Mutational analysis of a nanobody against a bacterial receiver domain

A glutamate near the C-terminal end of the target gives this site its character: it is an acidic residue on a helix whose neighbours at the interface are largely nonpolar or uncharged. The target is a response regulator receiver domain-containing protein from Alphaproteobacteria; receiver domains typically take up a phosphoryl group on an aspartate during two-component signalling. The binder is a nanobody, and both chains are numbered sequentially from their first residue. Every structure and every binding outcome described here is computed, not measured.

Target sequence: MKQQLVSIVEDDRFFRESMERLLRSLGYKVHAFPSASQFLSSPHLGETACLIADVNMPGMTGLALYKQLVDTGRRIPTILVTAFPNDIDRARALADGVVLYLAKPVDHSTLTQCLSEILAP

Starting nanobody sequence: DVQLQESGGGSVQAGGSLTLSCTASGLTSRLNPMGWYRQAPGKERELIATIFNERDAQYKDSVQGRFIITRDNTGDNTKSTVTLQMNRLKPEDTAVYYCNTRDIRSLTETWGQGTRVTVSS

Structure prediction before any mutation:
Amino acid sequence: MKQQLVSIVEDDRFFRESMERLLRSLGYKVHAFPSASQFLSSPHLGETACLIADVNMPGMTGLALYKQLVDTGRRIPTILVTAFPNDIDRARALADGVVLYLAKPVDHSTLTQCLSEILAP
Amino acid sequence: DVQLQESGGGSVQAGGSLTLSCTASGLTSRLNPMGWYRQAPGKERELIATIFNERDAQYKDSVQGRFIITRDNTGDNTKSTVTLQMNRLKPEDTAVYYCNTRDIRSLTETWGQGTRVTVSS
């Protein structure tokens, strides 16, 4: 069974590395990026089966990243995470097709269930 | 095909309670997110509550503590029932309430036909 790629976009090194470790322990292939632009320029962009992105990042936000992917025809199931959840951003994210909009600290059980459903064989 | 059937709307005096129900069939995943939106006259449709599994609920700030969303995945993996218990209702809660789900993989949305709630002072 091939491992499916989960890409993580998160500028905070501690959260990025912690998430990467969790996802690898669950058996996923993981690429982690400190910025949206590094993710977008990756040669492995097209292999991403699920994207986990922080909303609040310098330069391009996670919402802006998701919008750009949609605008270029890439339908990647996406989970957005944020330290500062709000009703307006949640409603926009979900309307635009984001799968989940989660507050930090991320509940591991919720994330694990969501990934298993997105990536089920 | 996914089908949503809503019920439970009606008229109630301020301070009262109502329970809305949404029965889903044809779901592609037992964990496809489900939610309730509402649209008051002359206003945009707004997200009020979402539930991912049987436990992970998120609420719009203005209904937190008054509304309770629950999910029961009765039957097989293609069926789910979501309820919205609405307590301490206010005239501002008057709206048409819509059930919604999104396919977690294709990202396709399905909407119910809506159920009217009227709260009189």

The glutamate is E117 of the target. Around it lie I118, C114, Q113 and T110 on the same helix, the strand residues L100, Y101 and L102, and a second helix carrying D87, R90, A91, L94 and A95. In the starting model, F52 in CDR2 of the binder rests against L100, T110, Q113 and C114, while S29 and the side chain of R105 hydrogen-bond at E117, the latter to its backbone. Each mutant below is built on the working design, which is the best design so far.

1. Mutations F52D and R102L. Interface score for this mutant against the target: likely far worse than that of the working design, which stays as it is. F52 is the CDR2 aromatic described above, and R102 in CDR3 hydrogen-bonds through its side chain to the backbone of target L94 and lies against G97. The mutant has no reliably modelled placement, so its new contacts cannot be read. A plausible reason is that aspartate brings charge to a mostly uncharged patch, but R102L changes at the same time and the two are not separated.

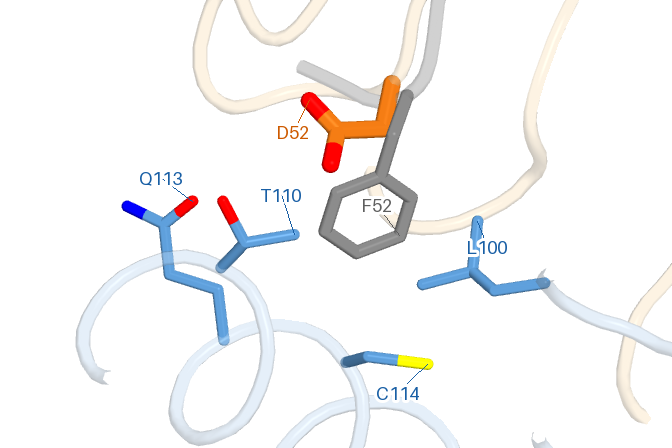
Close-up of the F52D mutation, with the old side chain in gray, the new one in orange and target residues L100, T110, Q113 and C114 in blue. These views use one predicted model apiece and draw its polar contacts as dashes; the text counts only contacts that most of the models share.

2. Mutations T28I, D56F, S106T and L107G. Given these four, the model expects binding that is improved, and the mutant becomes the working design. D56 in CDR2 hydrogen-bonds to target T110 but sits near D107, a like charge. F56 instead lies against L100, T110, Q113 and C114, and as the pose shifts, F52 gains V99 and E117. In CDR3, T106 makes a backbone hydrogen bond to R75, whereas G107 has only marginal contact. S29 loses its hydrogen bond to E117, and L31 trades Q113 and E117 for I118. Replacing a charge with an aromatic ring probably suits this surface, though four mutations share the result.

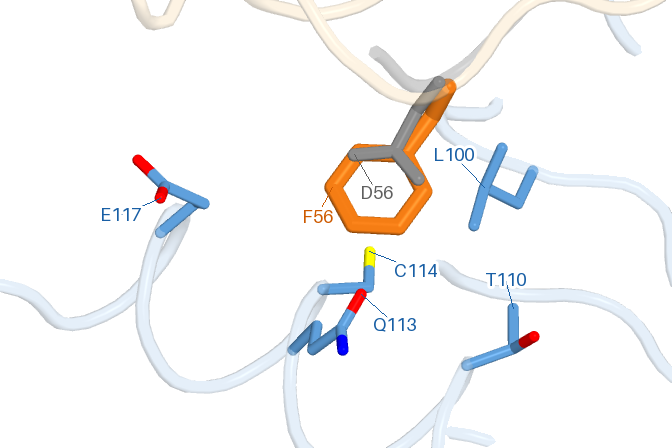
Close-up of the D56F mutation with target residues L100, T110, Q113, C114 and E117.

3. Mutation R55Y. If it is engineered into this binder, the target is expected to find it a much looser partner, and the working design is retained. R55 belongs to CDR2 and, in the current model, only grazes target Q113. The tyrosine mutant has no dependable pose. This is a single mutation, so the predicted loss belongs to position 55 alone, but the modest contact of the arginine does not explain its size.

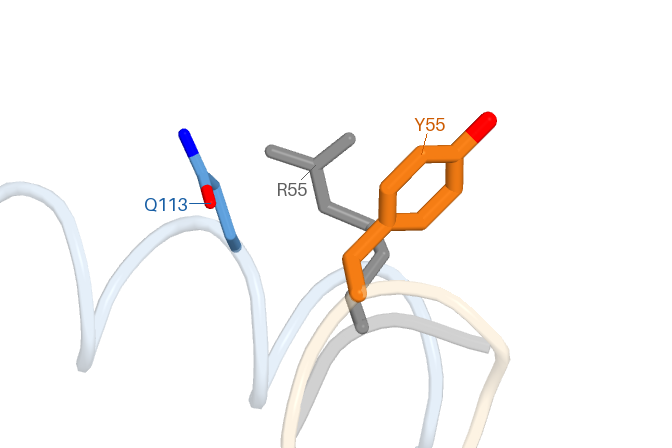
Close-up of the R55Y mutation with target residue Q113.

4. Mutations R30I, L31K, Q58R and I104V. This mutant is predicted to be a far weaker binder than the working design, which is kept. Before the change, the side chain of R30 in CDR1 hydrogen-bonds to the backbone of E117, L31 lies against I118, and I104 in CDR3 touches P77. Q58 in CDR2 covers L94 and L100 while its side chain hydrogen-bonds to the backbone of Y101. The mutant adopts a different pose: I30 has no steady contact, K31 reaches R90 and L94, R58 moves to I118, and V104 meets L102 and T110. The larger, charged R58 may not fit where glutamine did, but the four mutations cannot be told apart.

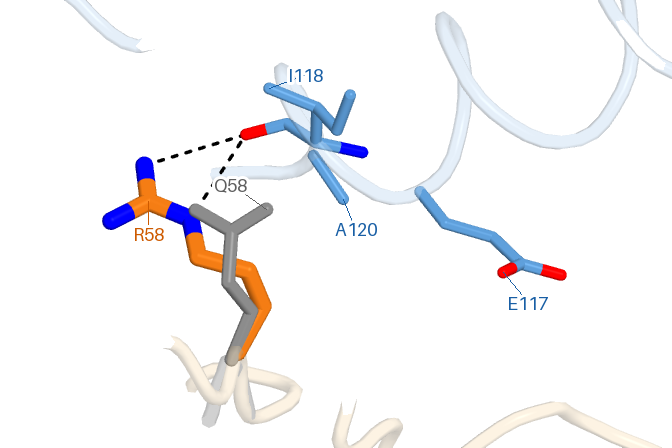
Close-up of the Q58R mutation with target residues E117, I118 and A120.

5. Mutations F52Q, N53S, Y59K and R102H. Interface score for this mutant against the target: likely far worse than that of the working design, which does not change. F52 now lies against V99, C114, E117 and I118, and its neighbour N53 hydrogen-bonds to E117. Y59, also in CDR2, has slight contact with D87 and R90. R102 hydrogen-bonds through its side chain to the backbone of A95 and touches D96, despite the like charge of R75 nearby. None of the replacements is placed with confidence. Exchanging a nonpolar ring for a polar amide at position 52 may weaken the packing, but no single mutation can be blamed.

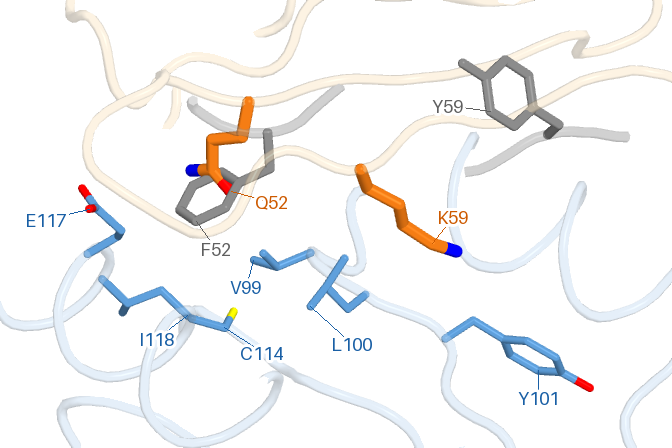
Close-up of the F52Q and Y59K mutations with target residues V99, L100, Y101, C114, E117 and I118.

6. Mutations F52G and Q58I. Given this pair, the model expects binding that is severely diminished, and the working design carries on unchanged. F52 holds the same four contacts as before, and Q58 still combines packing on L94 and L100 with its side-chain hydrogen bond to the Y101 backbone. Glycine has no side chain with which to fill the place of the ring, and isoleucine cannot form the hydrogen bond. Either loss could matter. The model gives no trustworthy pose and does not separate them.

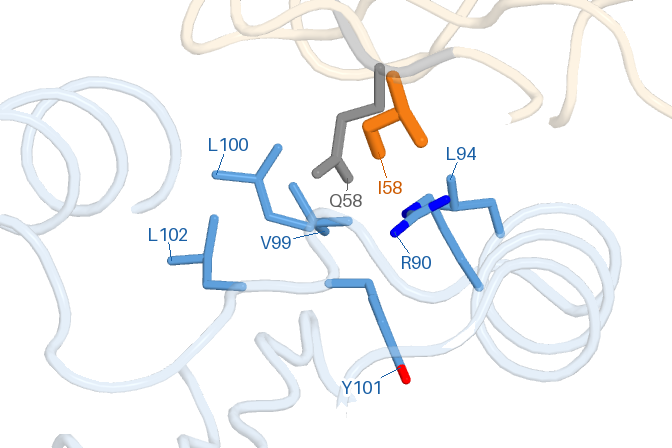
Close-up of the Q58I mutation with target residues R90, L94, V99, L100, Y101 and L102.

7. Mutations F52R, Q58L and R105N. If they are engineered into this binder, the target is expected to find it a much looser partner; the working design stands. The contacts at stake are again those of F52 and Q58, together with a slight touch between R105 in CDR3 and target R75. No mutant side chain has a firm modelled position. Arginine puts a charge where F52 meets mainly nonpolar side chains, and leucine lacks the hydrogen-bonding group of Q58. These are reasonable suspects, not isolated causes.

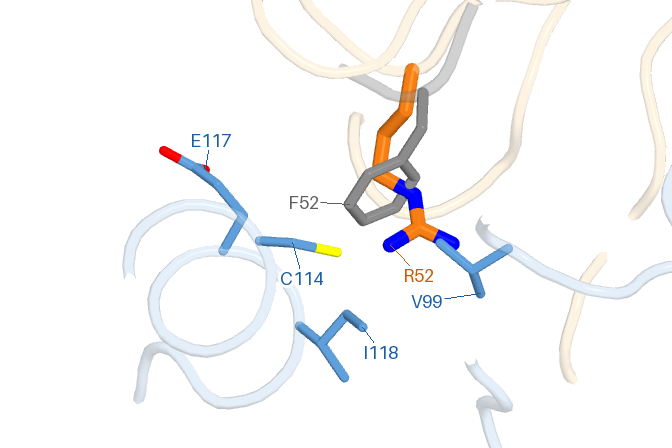
Close-up of the F52R mutation with target residues V99, C114, E117 and I118.

8. Mutation S29T. This mutant is predicted to be a stronger binder than the working design and takes its place. Position 29 is in CDR1, and neither serine nor threonine makes a steady contact with the target in these models. The one recorded gain is elsewhere, where I104 in CDR3 now reaches V99. The benefit therefore belongs to S29T as a single mutation, but the contacts do little to explain it.

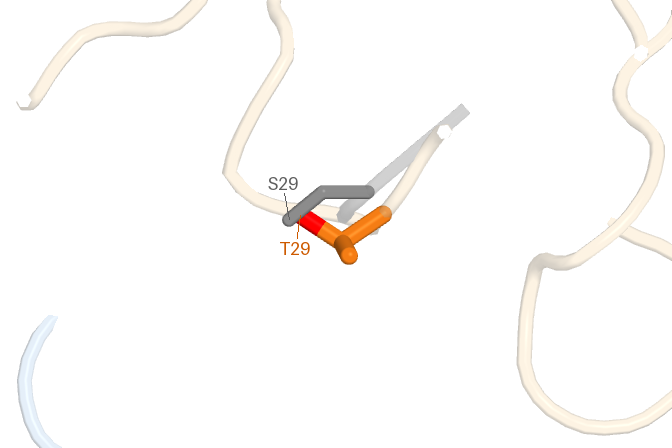
Close-up of the S29T mutation, with no target residue near enough to be drawn.

9. Mutations R30Y, L31F, Y59D and R102V. Interface score for this mutant against the target: likely far worse than that of the working design, which remains in use. R30 forms a salt bridge with E117, and L31 lies against I118. Y59 is only marginally in contact with D87 and R90, while the side chain of R102 hydrogen-bonds to the backbone of A95 and rests on G97. The mutant has no settled pose. Tyrosine and valine remove two positive charges, one of them facing E117, which may contribute, but all four mutations arrive together.

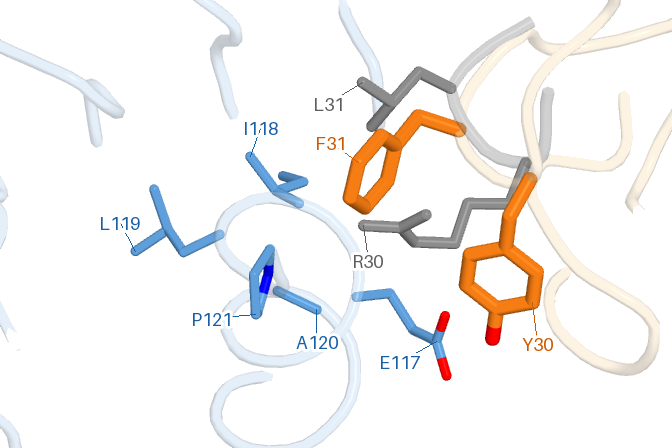
Close-up of the L31F and R30Y mutations with target residues E117, I118, L119, A120 and P121.

10. Mutations P33T and F52L. Given this pair, the model expects binding that is improved, and the mutant becomes the working design. Position 33, in CDR1, has no steady target contact before or after. L52 keeps V99 but gives up C114, E117 and I118. F56 gains E117 and loses T110, and R30 loses its salt bridge with E117. On balance, contacts disappear, so they do not account for the predicted gain, and neither mutation can claim it.

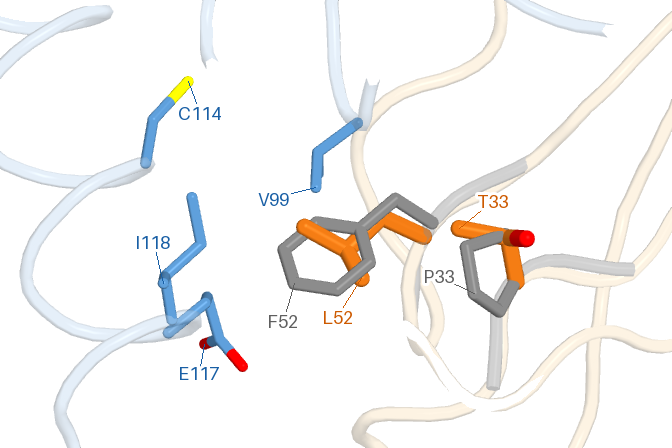
Close-up of the F52L and P33T mutations with target residues V99, C114, E117 and I118.

11. Mutations L52F, N53D and T106S. If they are engineered into this binder, the target is expected to find it a tighter partner, and the mutant is carried forward. F52 returns to V99, C114, E117 and I118. D53 lies against E117 despite their like charges, where N53 had hydrogen-bonded. S106 gives up the backbone hydrogen bond to R75 that T106 made. Elsewhere T50 gains L94 and F56 regains T110 but loses E117, while R30 loses a hydrogen bond to the backbone of P121. The larger aromatic side chain probably helps by covering more surface, though its share of the gain is not isolated.

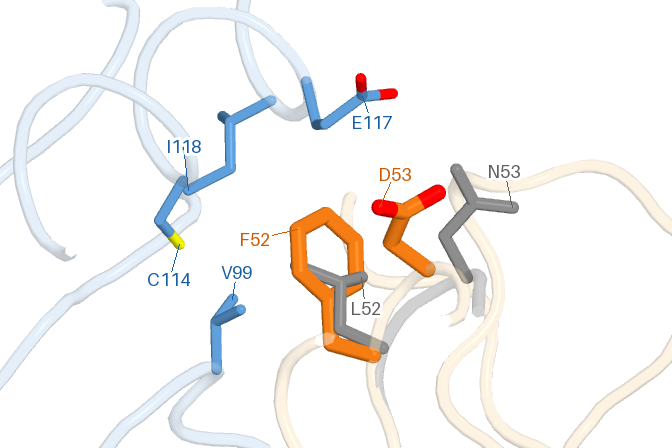
Close-up of the L52F and N53D mutations with target residues V99, C114, E117 and I118.

12. Mutation I104V. This mutant is predicted to be about the same as the working design in binding, and isoleucine is kept. I104 in CDR3 lies against P77, V99 and I118; V104 keeps the first two and loses I118. Valine is smaller but equally nonpolar, which may be why so little changes.

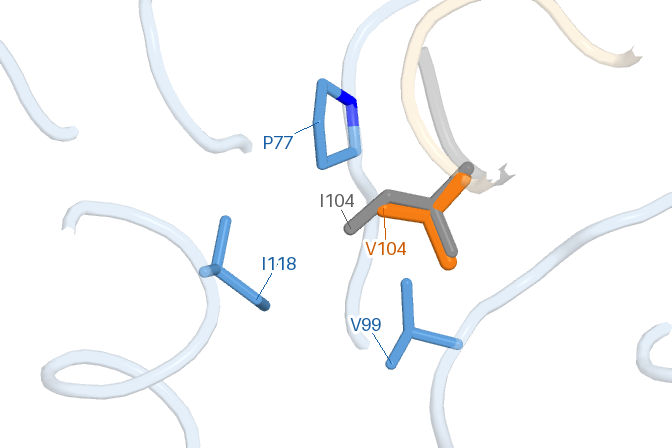
Close-up of the I104V mutation with target residues P77, V99 and I118.

13. Mutations F56Q, R105D and S106G. Interface score for this mutant against the target: likely far worse than that of the working design, which is retained. F56 covers L100, T110, Q113 and C114, whereas Q56 keeps only a hydrogen bond to Q113. The side chain of R105 hydrogen-bonds to the backbone of I118; D105 merely grazes R90 and Y101. G106 has no steady contact. The pose shifts, and the salt bridge from R55 to E117 is lost, as are L31 on I118 and Q58 on L100. Loss of the aromatic surface at 56 is a likely contributor, but not a proven one.

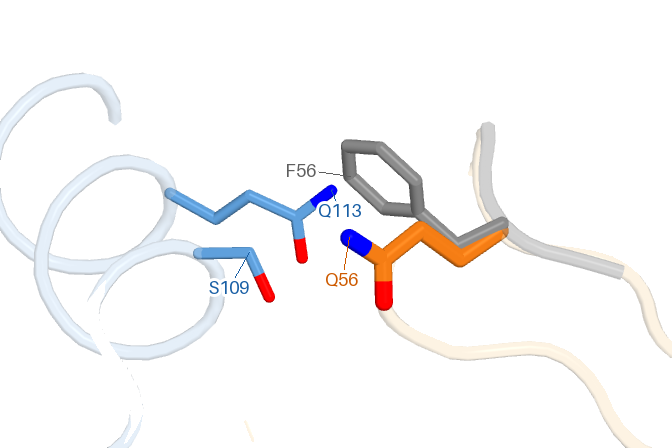
Close-up of the F56Q mutation with target residues S109 and Q113.

14. Mutation D53H. Given this change, the model expects binding that is essentially unaltered, and D53 stays in the working design. D53 lies against E117 as a like charge; H53 keeps the packing and adds a hydrogen bond. R30 also gains hydrogen bonds to the backbones of A120 and P121, while T50 loses L94. Relieving the like charge looks favourable on paper, yet the contacts do not show why the prediction fails to move.

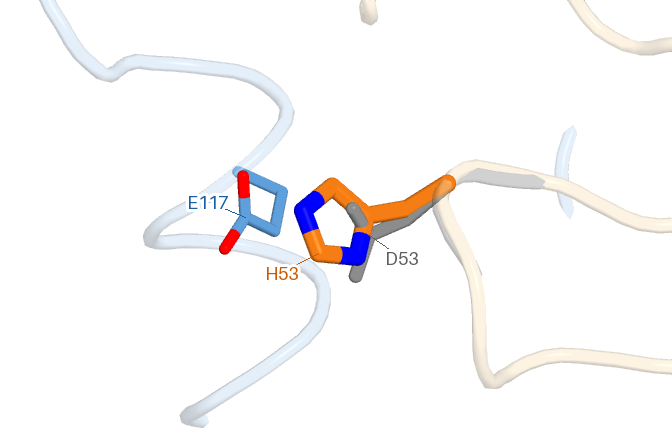
Close-up of the D53H mutation with target residue E117.

15. Mutations F52W, R55S, R102M and R105T. If they are engineered into this binder, the target is expected to find it a much looser partner, and the working design is unchanged. F52 has its four usual contacts, R55 forms a salt bridge with E117, and the side chains of R102 and R105 hydrogen-bond to the backbones of A95 and I118. The mutant has no dependable pose. Removing three positive charges, one of them paired with E117, is a plausible reason; whether tryptophan would be accepted alone is unknown.

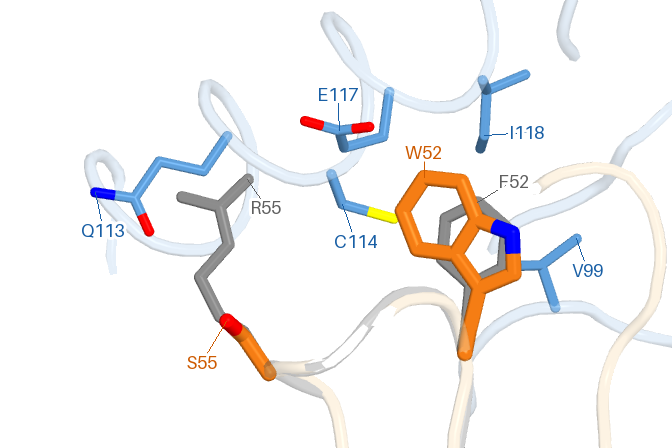
Close-up of the F52W and R55S mutations with target residues V99, Q113, C114, E117 and I118.

The best design overall is the mutant of paragraph 11. Relative to the start it carries T28I, S29T, P33T, N53D, D56F and L107G, and it is predicted to bind far better.

Final nanobody sequence: DVQLQESGGGSVQAGGSLTLSCTASGLITRLNTMGWYRQAPGKERELIATIFDERFAQYKDSVQGRFIITRDNTGDNTKSTVTLQMNRLKPEDTAVYYCNTRDIRSGTETWGQGTRVTVSS

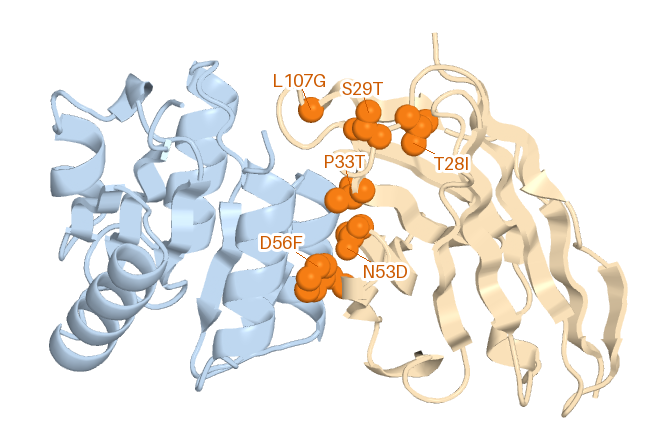
The whole final complex, with the target in pale blue, the binder in pale orange and the side chains that differ from the start as orange spheres.

What this target wants from a binder, as far as the predictions go, is a nonpolar CDR2 centre framed by arginines. Position 52 favors phenylalanine against V99, C114, E117 and I118, and leucine is tolerated in one improved mutant. Aspartate, glutamine, glycine, arginine and tryptophan there all appear in far weaker mutants, though always with other mutations. Position 56 favors phenylalanine over L100, T110, Q113 and C114, with the same caution about company.

R55 is the clearest single requirement: tyrosine alone is predicted to be very costly, and in the final model the arginine pairs with E117. Arginine is also the safer choice at 102 and 105, where its side chain reaches the backbones of A95 and I118; every replacement tried falls in a far weaker combination. The same holds for Q58, which combines packing with a hydrogen bond to the backbone of Y101.

Position 104 needs a modest nonpolar side chain, either isoleucine or valine. Position 53 is permissive, with aspartate and histidine predicted about equal. S29T helps without touching the target, a reminder that contacts alone do not explain every prediction. What the predictions advise against is placing charge or polarity in the nonpolar centre, or stripping away the arginines around it.